A lone tryptophan sits in a loop at one edge of the binding site on Gel scht, a protein from the Telluria group. From there the site runs across short strands and an acidic turn to a polar helix.

The target sequence, possibly one domain of the protein: MKTLIAALAATLTLGAAHAADVMVQVKPTPGYHLNQQELNDLEQSFALSNGQTLKVTTDMTRIFVQVGRGSWVEIFPVAKDRFKSNAGTEFEFRDDNETVAIANFGLLPMAKAPARAMVLARR

The starting binder, a nanobody of 117 residues: QLQLVESGGGLVQAGGSLRLSCTASGSASSMGWFRQGPGKEREFVAYINLIFDSTYYADSVKGRFTISRDNAKNTLYLQMNSLKSEDTAVYYCAANTFGSKSGFDVWGKGTRVTVSS

The two are predicted to dock like this:
């Protein structure tokens, strides 16, 4: 229910049938919320300046990142184009999601860098 | 190119069951079932994230329909129980390929389900 906006609206409207509507009835909470197009735009791979690959994927409104073959880590929007993991890794997407700046990169599983490293990624 | 082929549609009496299948020719990050009833717009039915195996359902089918998959056969299923006349529709399998800016970017041709009262 929490992740099924159509469930809270109790609707089978055409809006609920579109991919955007499947995920969108997020109960309003404090903080920044992405629409479906913004979520779709995040799902891609980036080449990191250290030679590793960062992947971004979504599951409904939830957003996850993976370095190499490491574990997927959930990230949370804190402002437009800015996200943070629970461990403290910070992400800023730039240039219409063509690049991302990552602070505290070394806190990510399988990251080949010191904990507080700043890394840039380009798709 | 990823292709999706649905099967398993047919005529069934209210209260009955059907199982739909959707065979995929490649991989996707998520897949789902949508339906379009007579004179209605296409609507969401069920969705599965193929990375995390999480599932989601429209309220109208929750508890009656179950989405699942068989990775070895690259096949998505929709088990439909306790069917109602309102479930009469063409059912479409859809997939979201990784990196698609359009979300669900691949669609099957559909399979018809008719529930008689």
């Amino acid at each position: 229910m929490k992740t099924l906006i159509a469930a809270l609206a109790a609707t089978l409207t055409l809006g609920a049938a579109h991919a955007a509507d499947v995920m969108v009835q997020v109960k309003p909470t404090p903080g920044y919320h992405l629409n479906q197009q913004e979520l779709n735009d995040l799902e891609q791979s980036f080449a990191l300046s250290n030679g590793q690959t960062l992947k971004v994927t979504t599951d409904m409104t939830r957003i996850f990142v993976q370095v190499g073959r490491g574990s997927w880590v959930e990230i949370f929007p804190v402002a437009k184009d800015r996200f943070k993991s629970n461990a403290g890794t910070e992400f800023e997407f730039r240039d219409d999601n063509e690049t991302v700046a990552i602070a505290n990169f070394g806190l990510l599983p399988m990251a080949k860098a010191p904990a507080r490293a700043m890394v840039l990624a380009r798709r | 190119q990823l292709q999706l082929v649905e099967s398993g549609g047919g005529l069934v009496q209210a209260g009955g069951s059907l199982r739909l299948s959707c065979t995929a020719s490649g991989s996707a990050s998520s897949m789902g079932w949508f339906r379009q009833g007579p004179g209605k717009e296409r609507e969401f039915v069920a969705y599965i994230n193929l990375i995390f195996d999480s599932t989601y359902y429209a309220d109208s089918v929750k508890g009656r329909f179950t989405i699942s998959r068989d990775n070895a056969k690259n096949t998505l299923y929709l088990q439909m129980n306790s069917l109602k006349s309102e479930d009469t529709a063409v059912y479409y399998c859809a997939a979201n390929t990784f990196g698609s800016k359009s979300g669900f970017d691949v669609w099957g041709k559909g399979t018809r389900v008719t529930v008689s009262s």

All structures and binding changes here were predicted by computation, not observed in an experiment. Residues are numbered sequentially along each chain, not by an antibody scheme.

At the start, the binder's second variable loop, CDR2, and its flanks covered target Thr57 through Met60, along with Phe64 and Trp72. Its third loop, CDR3, reached target Glu43, Gln44 and the helix carrying Gln37, Asn40 and Asp41.

The first step changed the binder's phenylalanine 52 to isoleucine, asparagine 96 to arginine and serine 102 to threonine. Phe52 had rested against target Thr57, Asp59, Phe64 and Trp72, while Asn96 had only grazed Glu43, and Ser102 Asn40. The prediction was an improvement on the start, and this became the current lead. In a shifted pose, Ile52 kept all those partners but Thr57, and Thr102 stayed peripheral. Arg96 formed a salt bridge with target Glu43 and hydrogen bonds to Asn40, and binder Asn49 gained a bond to Thr57. The charge pairing was a plausible contributor, though no mutation was isolated.

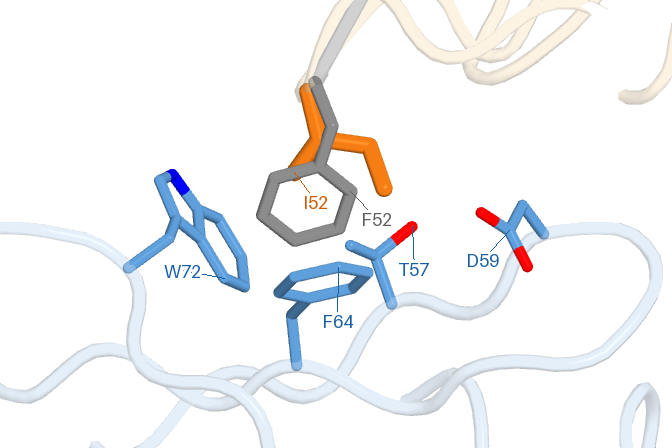
Phenylalanine 52 to isoleucine near target Phe64 and Trp72, with the old side chain in gray overlaid on the new pose, the new one in orange and target residues in blue. Only one of the repeated predictions is pictured each time, with dashes for its possible hydrogen bonds; the discussion ignores those that don't recur across predictions.

Next, lysine 101 in CDR3 went to aspartate. The lysine had hydrogen-bonded to target Gln37 and the backbone of Asp41, close to the like-charged Arg123. The computed verdict was strongly destabilizing for binding, and the mutation was dropped. The variant could not be placed reliably. Any attraction to Arg123 may have been outweighed by repulsion from Asp41.

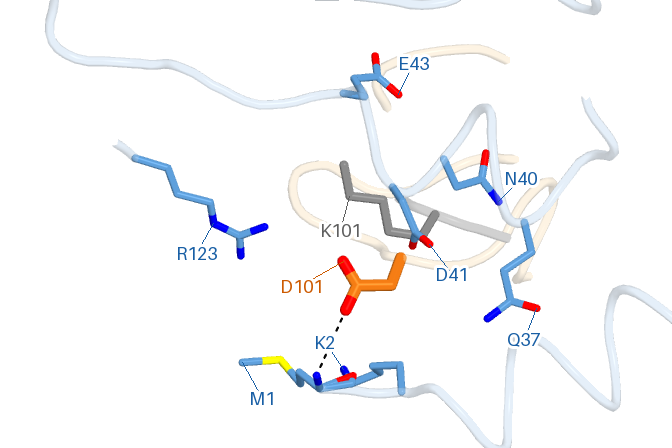
Lysine 101 to aspartate, with target Gln37, Asp41 and Arg123.

The third step changed aspartate 105 to isoleucine, at a CDR3 position with no persistent target contact. This variant was predicted to perform far worse than the current lead. Isoleucine found no steady partner either, but the pose moved, and hydrogen bonds from binder Tyr56 to target Thr61 and from Lys101 to Asp41 disappeared. Local contacts did not explain this; the aspartate may have supported the loop's shape.

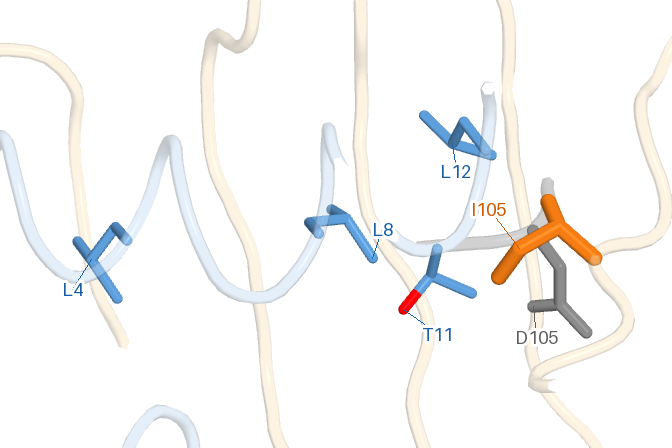
Aspartate 105 to isoleucine, with target Leu8, Thr11 and Leu12.

The fourth step combined asparagine 49 to aspartate, isoleucine 52 to leucine and threonine 97 to alanine. Asn49 had bonded to target Thr57 and the Thr58 backbone, Ile52 had lain against Asp59, Phe64 and Trp72, and Thr97 had brushed Glu43. Predicted affinity was far lower than the current lead's, with no dependable pose. A new negative charge near target Asp59 was one suspect, but the three effects could not be separated.

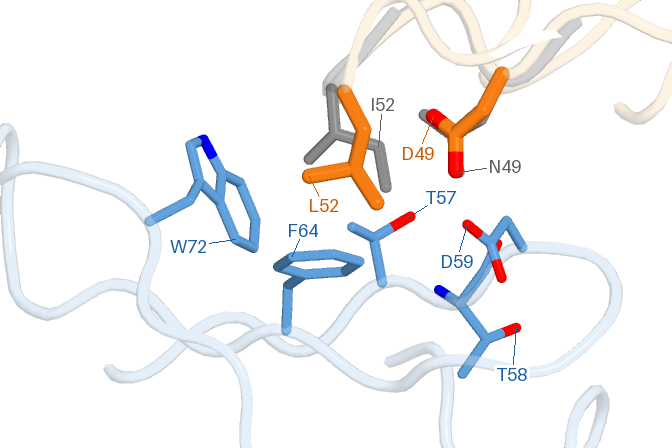
Isoleucine 52 to leucine and asparagine 49 to aspartate, overlaid on the earlier pose near target Thr57, Asp59 and Trp72.

Phenylalanine 98 to histidine altered a CDR3 ring that had leaned on target Glu43 and Gln44. The model gave a large regression from the current lead and no trustworthy placement. The smaller, more polar ring probably covered those side chains less well.

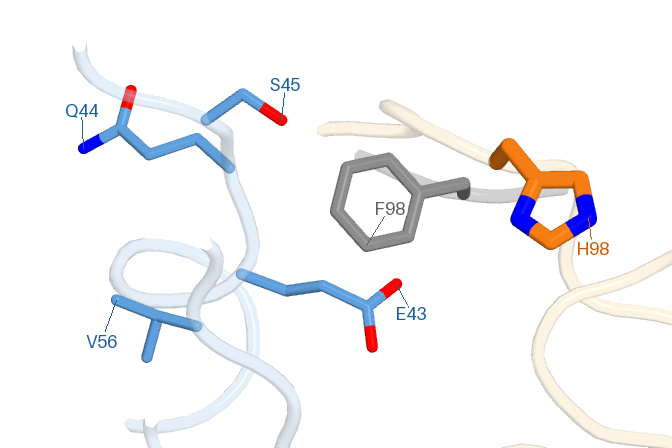
Phenylalanine 98 to histidine, overlaid on the earlier pose beside target Glu43 and Gln44.

The sixth step brought serine 54 to threonine, glycine 103 to proline and phenylalanine 104 to tyrosine. Ser54 had hydrogen-bonded to target Asp59, Gly103 had scarcely reached Asn40, and Phe104 had no lasting contact. Together they were predicted to destabilize binding severely, and no clear pose emerged. Proline could have strained CDR3, or threonine crowded Asp59, but neither was tested alone.

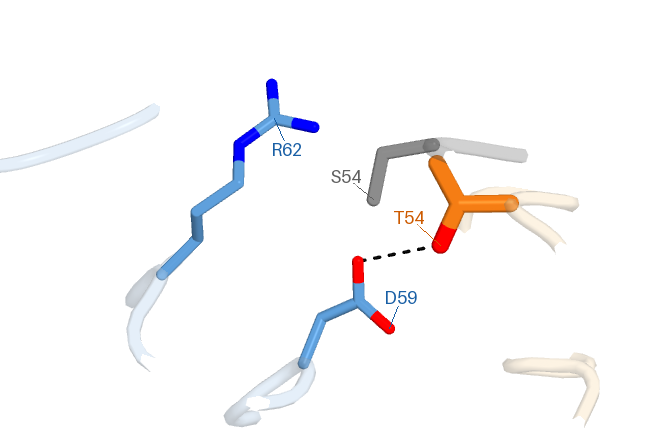
Serine 54 to threonine, with target Asp59 and Arg62.

Arginine 96 to phenylalanine replaced the binder residue that linked target Asn40 and Glu43. In the model, it performed far worse than the current lead and had no reliable pose. A phenyl ring can supply neither the salt bridge nor those hydrogen bonds, which suggested that this position needed polar chemistry more than bulk.

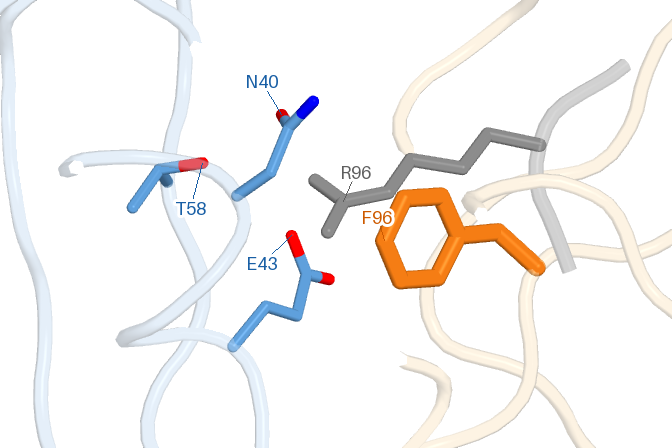
Arginine 96 to phenylalanine, with target Asn40 and Glu43.

The eighth step changed tyrosine 47 to lysine at the edge of CDR2. The tyrosine had bonded to the backbone of target Thr58 and lain across Asp59 and Met60. Expected affinity fell far below the current lead's, and the binder's placement became uncertain. A positive charge near Asp59 apparently could not replace the ring's broad surface and its hydroxyl.

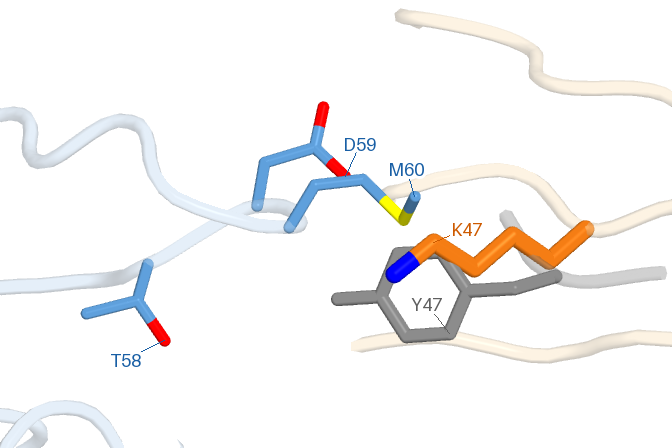
Tyrosine 47 to lysine, with target Thr58, Asp59 and Met60.

Threonine 97 to valine altered a CDR3 residue in only glancing contact with target Glu43. It was a predicted improvement and became the current lead. The pose shifted, yet valine touched Glu43 just as lightly, so contacts did not account for the gain. Exchanging a hydroxyl for a methyl may have helped the loop's own packing.

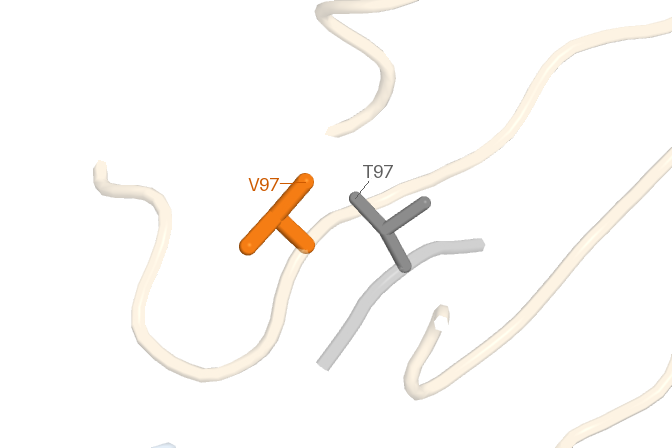
Threonine 97 to valine, with no target residue near enough to be drawn.

The tenth step changed glycine 103 to serine, where CDR3 had only skimmed target Asn40. The computed verdict was stabilizing for binding, and the mutation was carried forward. Ser103 hydrogen-bonded to Asn40, while in the adjusted pose binder Arg96 lost its packing against Glu43 but kept the salt bridge. A small hydroxyl seemed well suited to the amide on this helix.

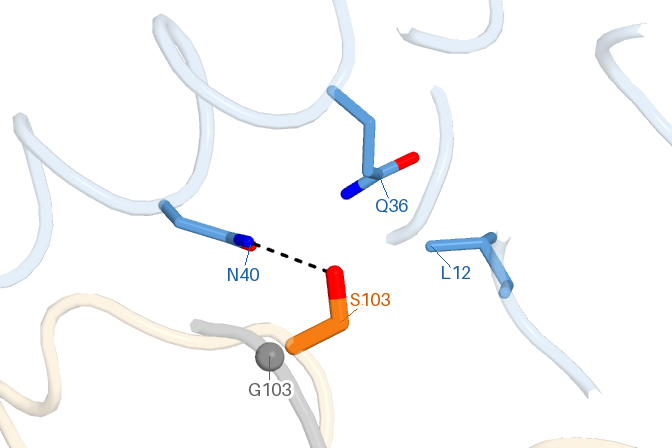
Glycine 103 to serine near target Gln36 and Asn40, with the old binder overlaid on the new pose.

Isoleucine 51 to arginine changed a CDR2 side chain that had sat against target Thr57 and Trp72. The variant was predicted to perform far worse than the current lead. Arginine kept both partners, and CDR3 gained bonds to target Asn40, but binder Asn49 lost its bond to Thr57, and Tyr47 and Ser54 lost packing against Asp59. The long, charged side chain likely displaced its neighbors.

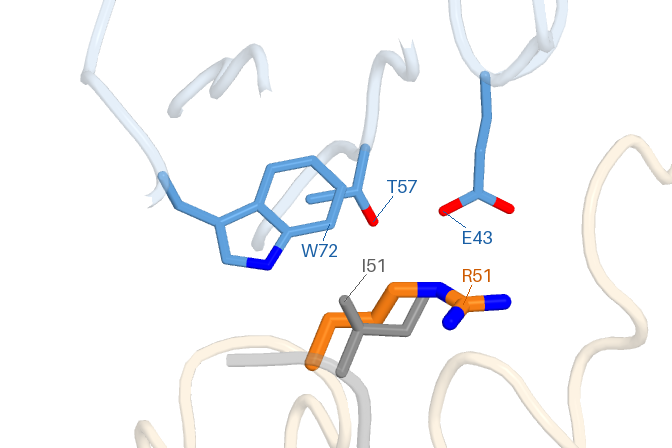
Isoleucine 51 to arginine, with target Glu43, Thr57 and Trp72.

The twelfth step made asparagine 49 to aspartate on its own, at the amide bonded to target Thr57 and the Thr58 backbone. Modelled affinity was far lower than the current lead's, with no credible pose. Aspartate has nearly the same shape but cannot donate side-chain hydrogen bonds, and it probably repelled target Asp59. This mutation could have been enough to explain the fourth step.

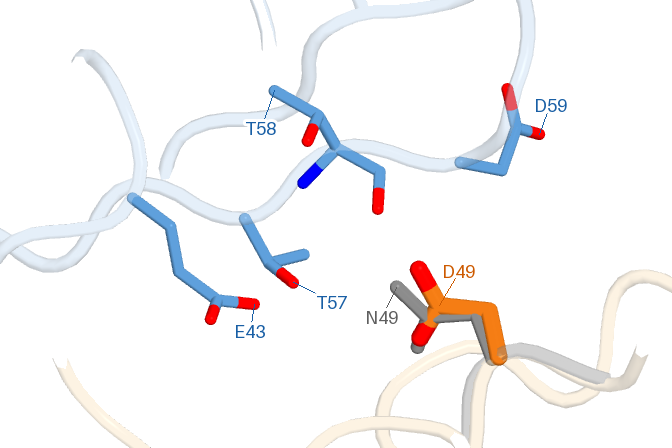
Asparagine 49 to aspartate, overlaid on the earlier pose near target Thr57, Thr58 and Asp59.

Threonine 102 to asparagine followed, at a CDR3 position on the fringe of target Asn40. The prediction was essentially no change, so the current lead stayed. Although the pose moved, asparagine remained just as marginal, suggesting that either small polar residue could serve.

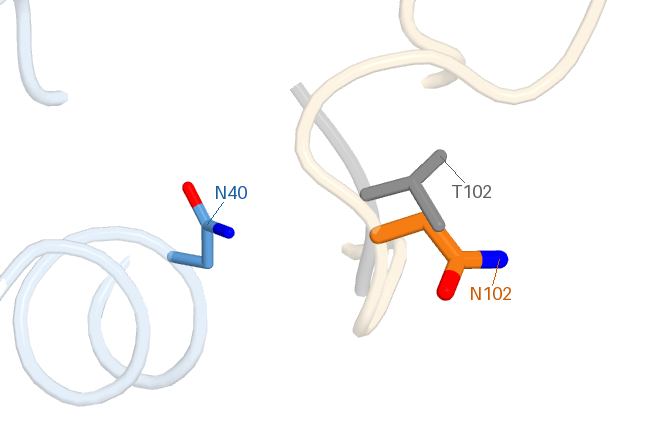
Threonine 102 to asparagine, with target Asn40.

The fourteenth step changed glycine 99 to lysine, where the CDR3 backbone had hydrogen-bonded to target Glu43. It was computed to be strongly destabilizing for binding. The bond survived a shift in pose, lysine added packing against target Gln44, and binder Arg96 gained a bond to Asn40, so the contacts left the loss unexplained. The loop may have needed a backbone shape that glycine adopts more easily.

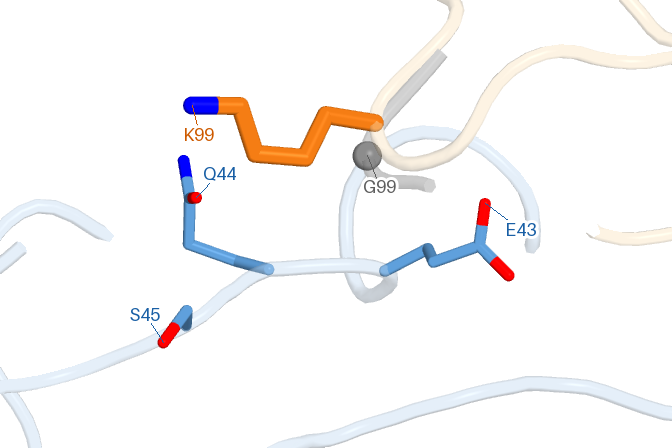
Glycine 99 to lysine, with target Glu43, Gln44 and Ser45.

The next step joined serine 29 to histidine, in CDR1, with isoleucine 52 to lysine and phenylalanine 104 to tryptophan. Ser29 had bonded to target Glu43, Ile52 had met Phe64 and Trp72, and Phe104 had no regular partner. The variant was predicted to perform worse than the current lead. His29 added a bond to target Thr57 and Lys52 a salt bridge with Asp59, but binder Tyr56 and Arg96 traded existing hydrogen bonds for others. That rearrangement, or burying a charge beside aromatic rings, may have outweighed the gains; no single mutation could be blamed.

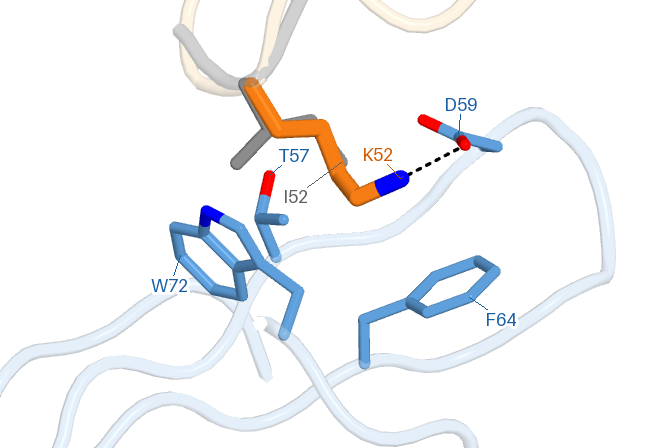
Isoleucine 52 to lysine near target Asp59, Phe64 and Trp72, with the old binder overlaid on the new pose.

The sixteenth step combined serine 54 to threonine, glycine 99 to asparagine and serine 103 to lysine. These residues had hydrogen-bonded to target Asp59, Glu43 and Asn40, respectively. Predicted affinity was far lower than the current lead's. Thr54 kept its bond, Asn99 lost the Glu43 bond and rested on Gln44, and Lys103 left Asn40 for Thr58 and the Asp59 backbone. Losing those CDR3 anchors was a likely cause, though the mutations were not separated.

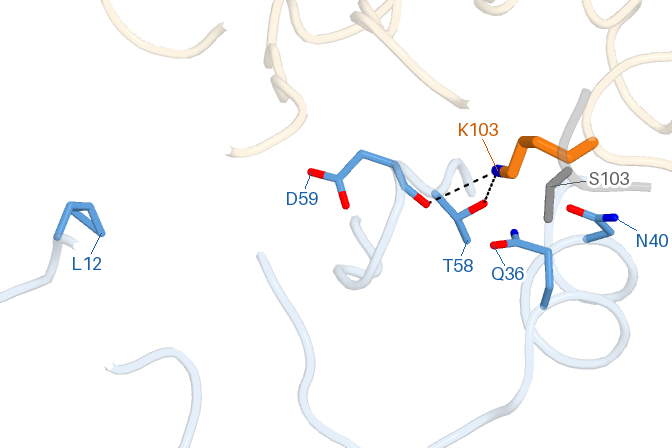
Serine 103 to lysine, with target Asn40, Thr58 and Asp59.

The best design overall came from the tenth step. It carried phenylalanine 52 to isoleucine, asparagine 96 to arginine, threonine 97 to valine, serine 102 to threonine and glycine 103 to serine. It was predicted to bind far better than the start, with a confidently modelled interface.

Its sequence: QLQLVESGGGLVQAGGSLRLSCTASGSASSMGWFRQGPGKEREFVAYINLIIDSTYYADSVKGRFTISRDNAKNTLYLQMNSLKSEDTAVYYCAARVFGSKTSFDVWGKGTRVTVSS

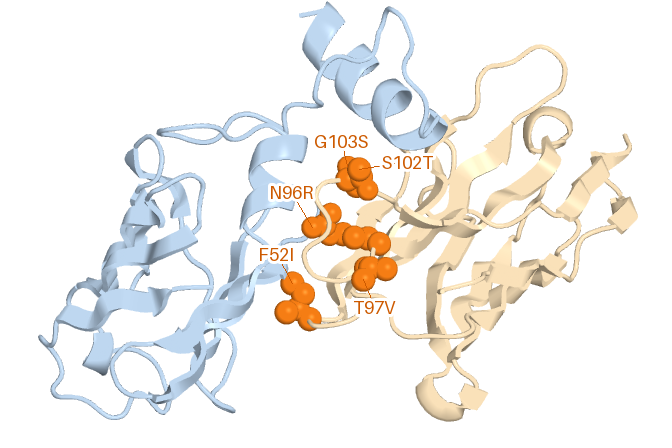
The whole final complex, with the target in pale blue, the binder in pale orange and side chains that differ from the start as orange spheres.

Along target Thr57 through Met60, the predictions favored neutral hydrogen-bonding residues on the binder: Tyr47, Asn49, Ser54 and the unvaried Tyr56. Beside target Trp72, they favored compact hydrophobic side chains at binder positions 51 and 52. Around target Asn40 and Glu43, they favored a CDR3 with arginine at 96, valine at 97, phenylalanine at 98, glycine at 99 and serine at 103, while position 102 accepted threonine or asparagine. They also favored keeping binder Lys101 and Asp105, although the latter made no steady contact. They argued against aspartate at 49 or 101 and against long, positive side chains at 47, 51 or 99, despite the site's acidic residues. Added contacts were a poor guide whenever they came with a disturbance to the fit of these loops.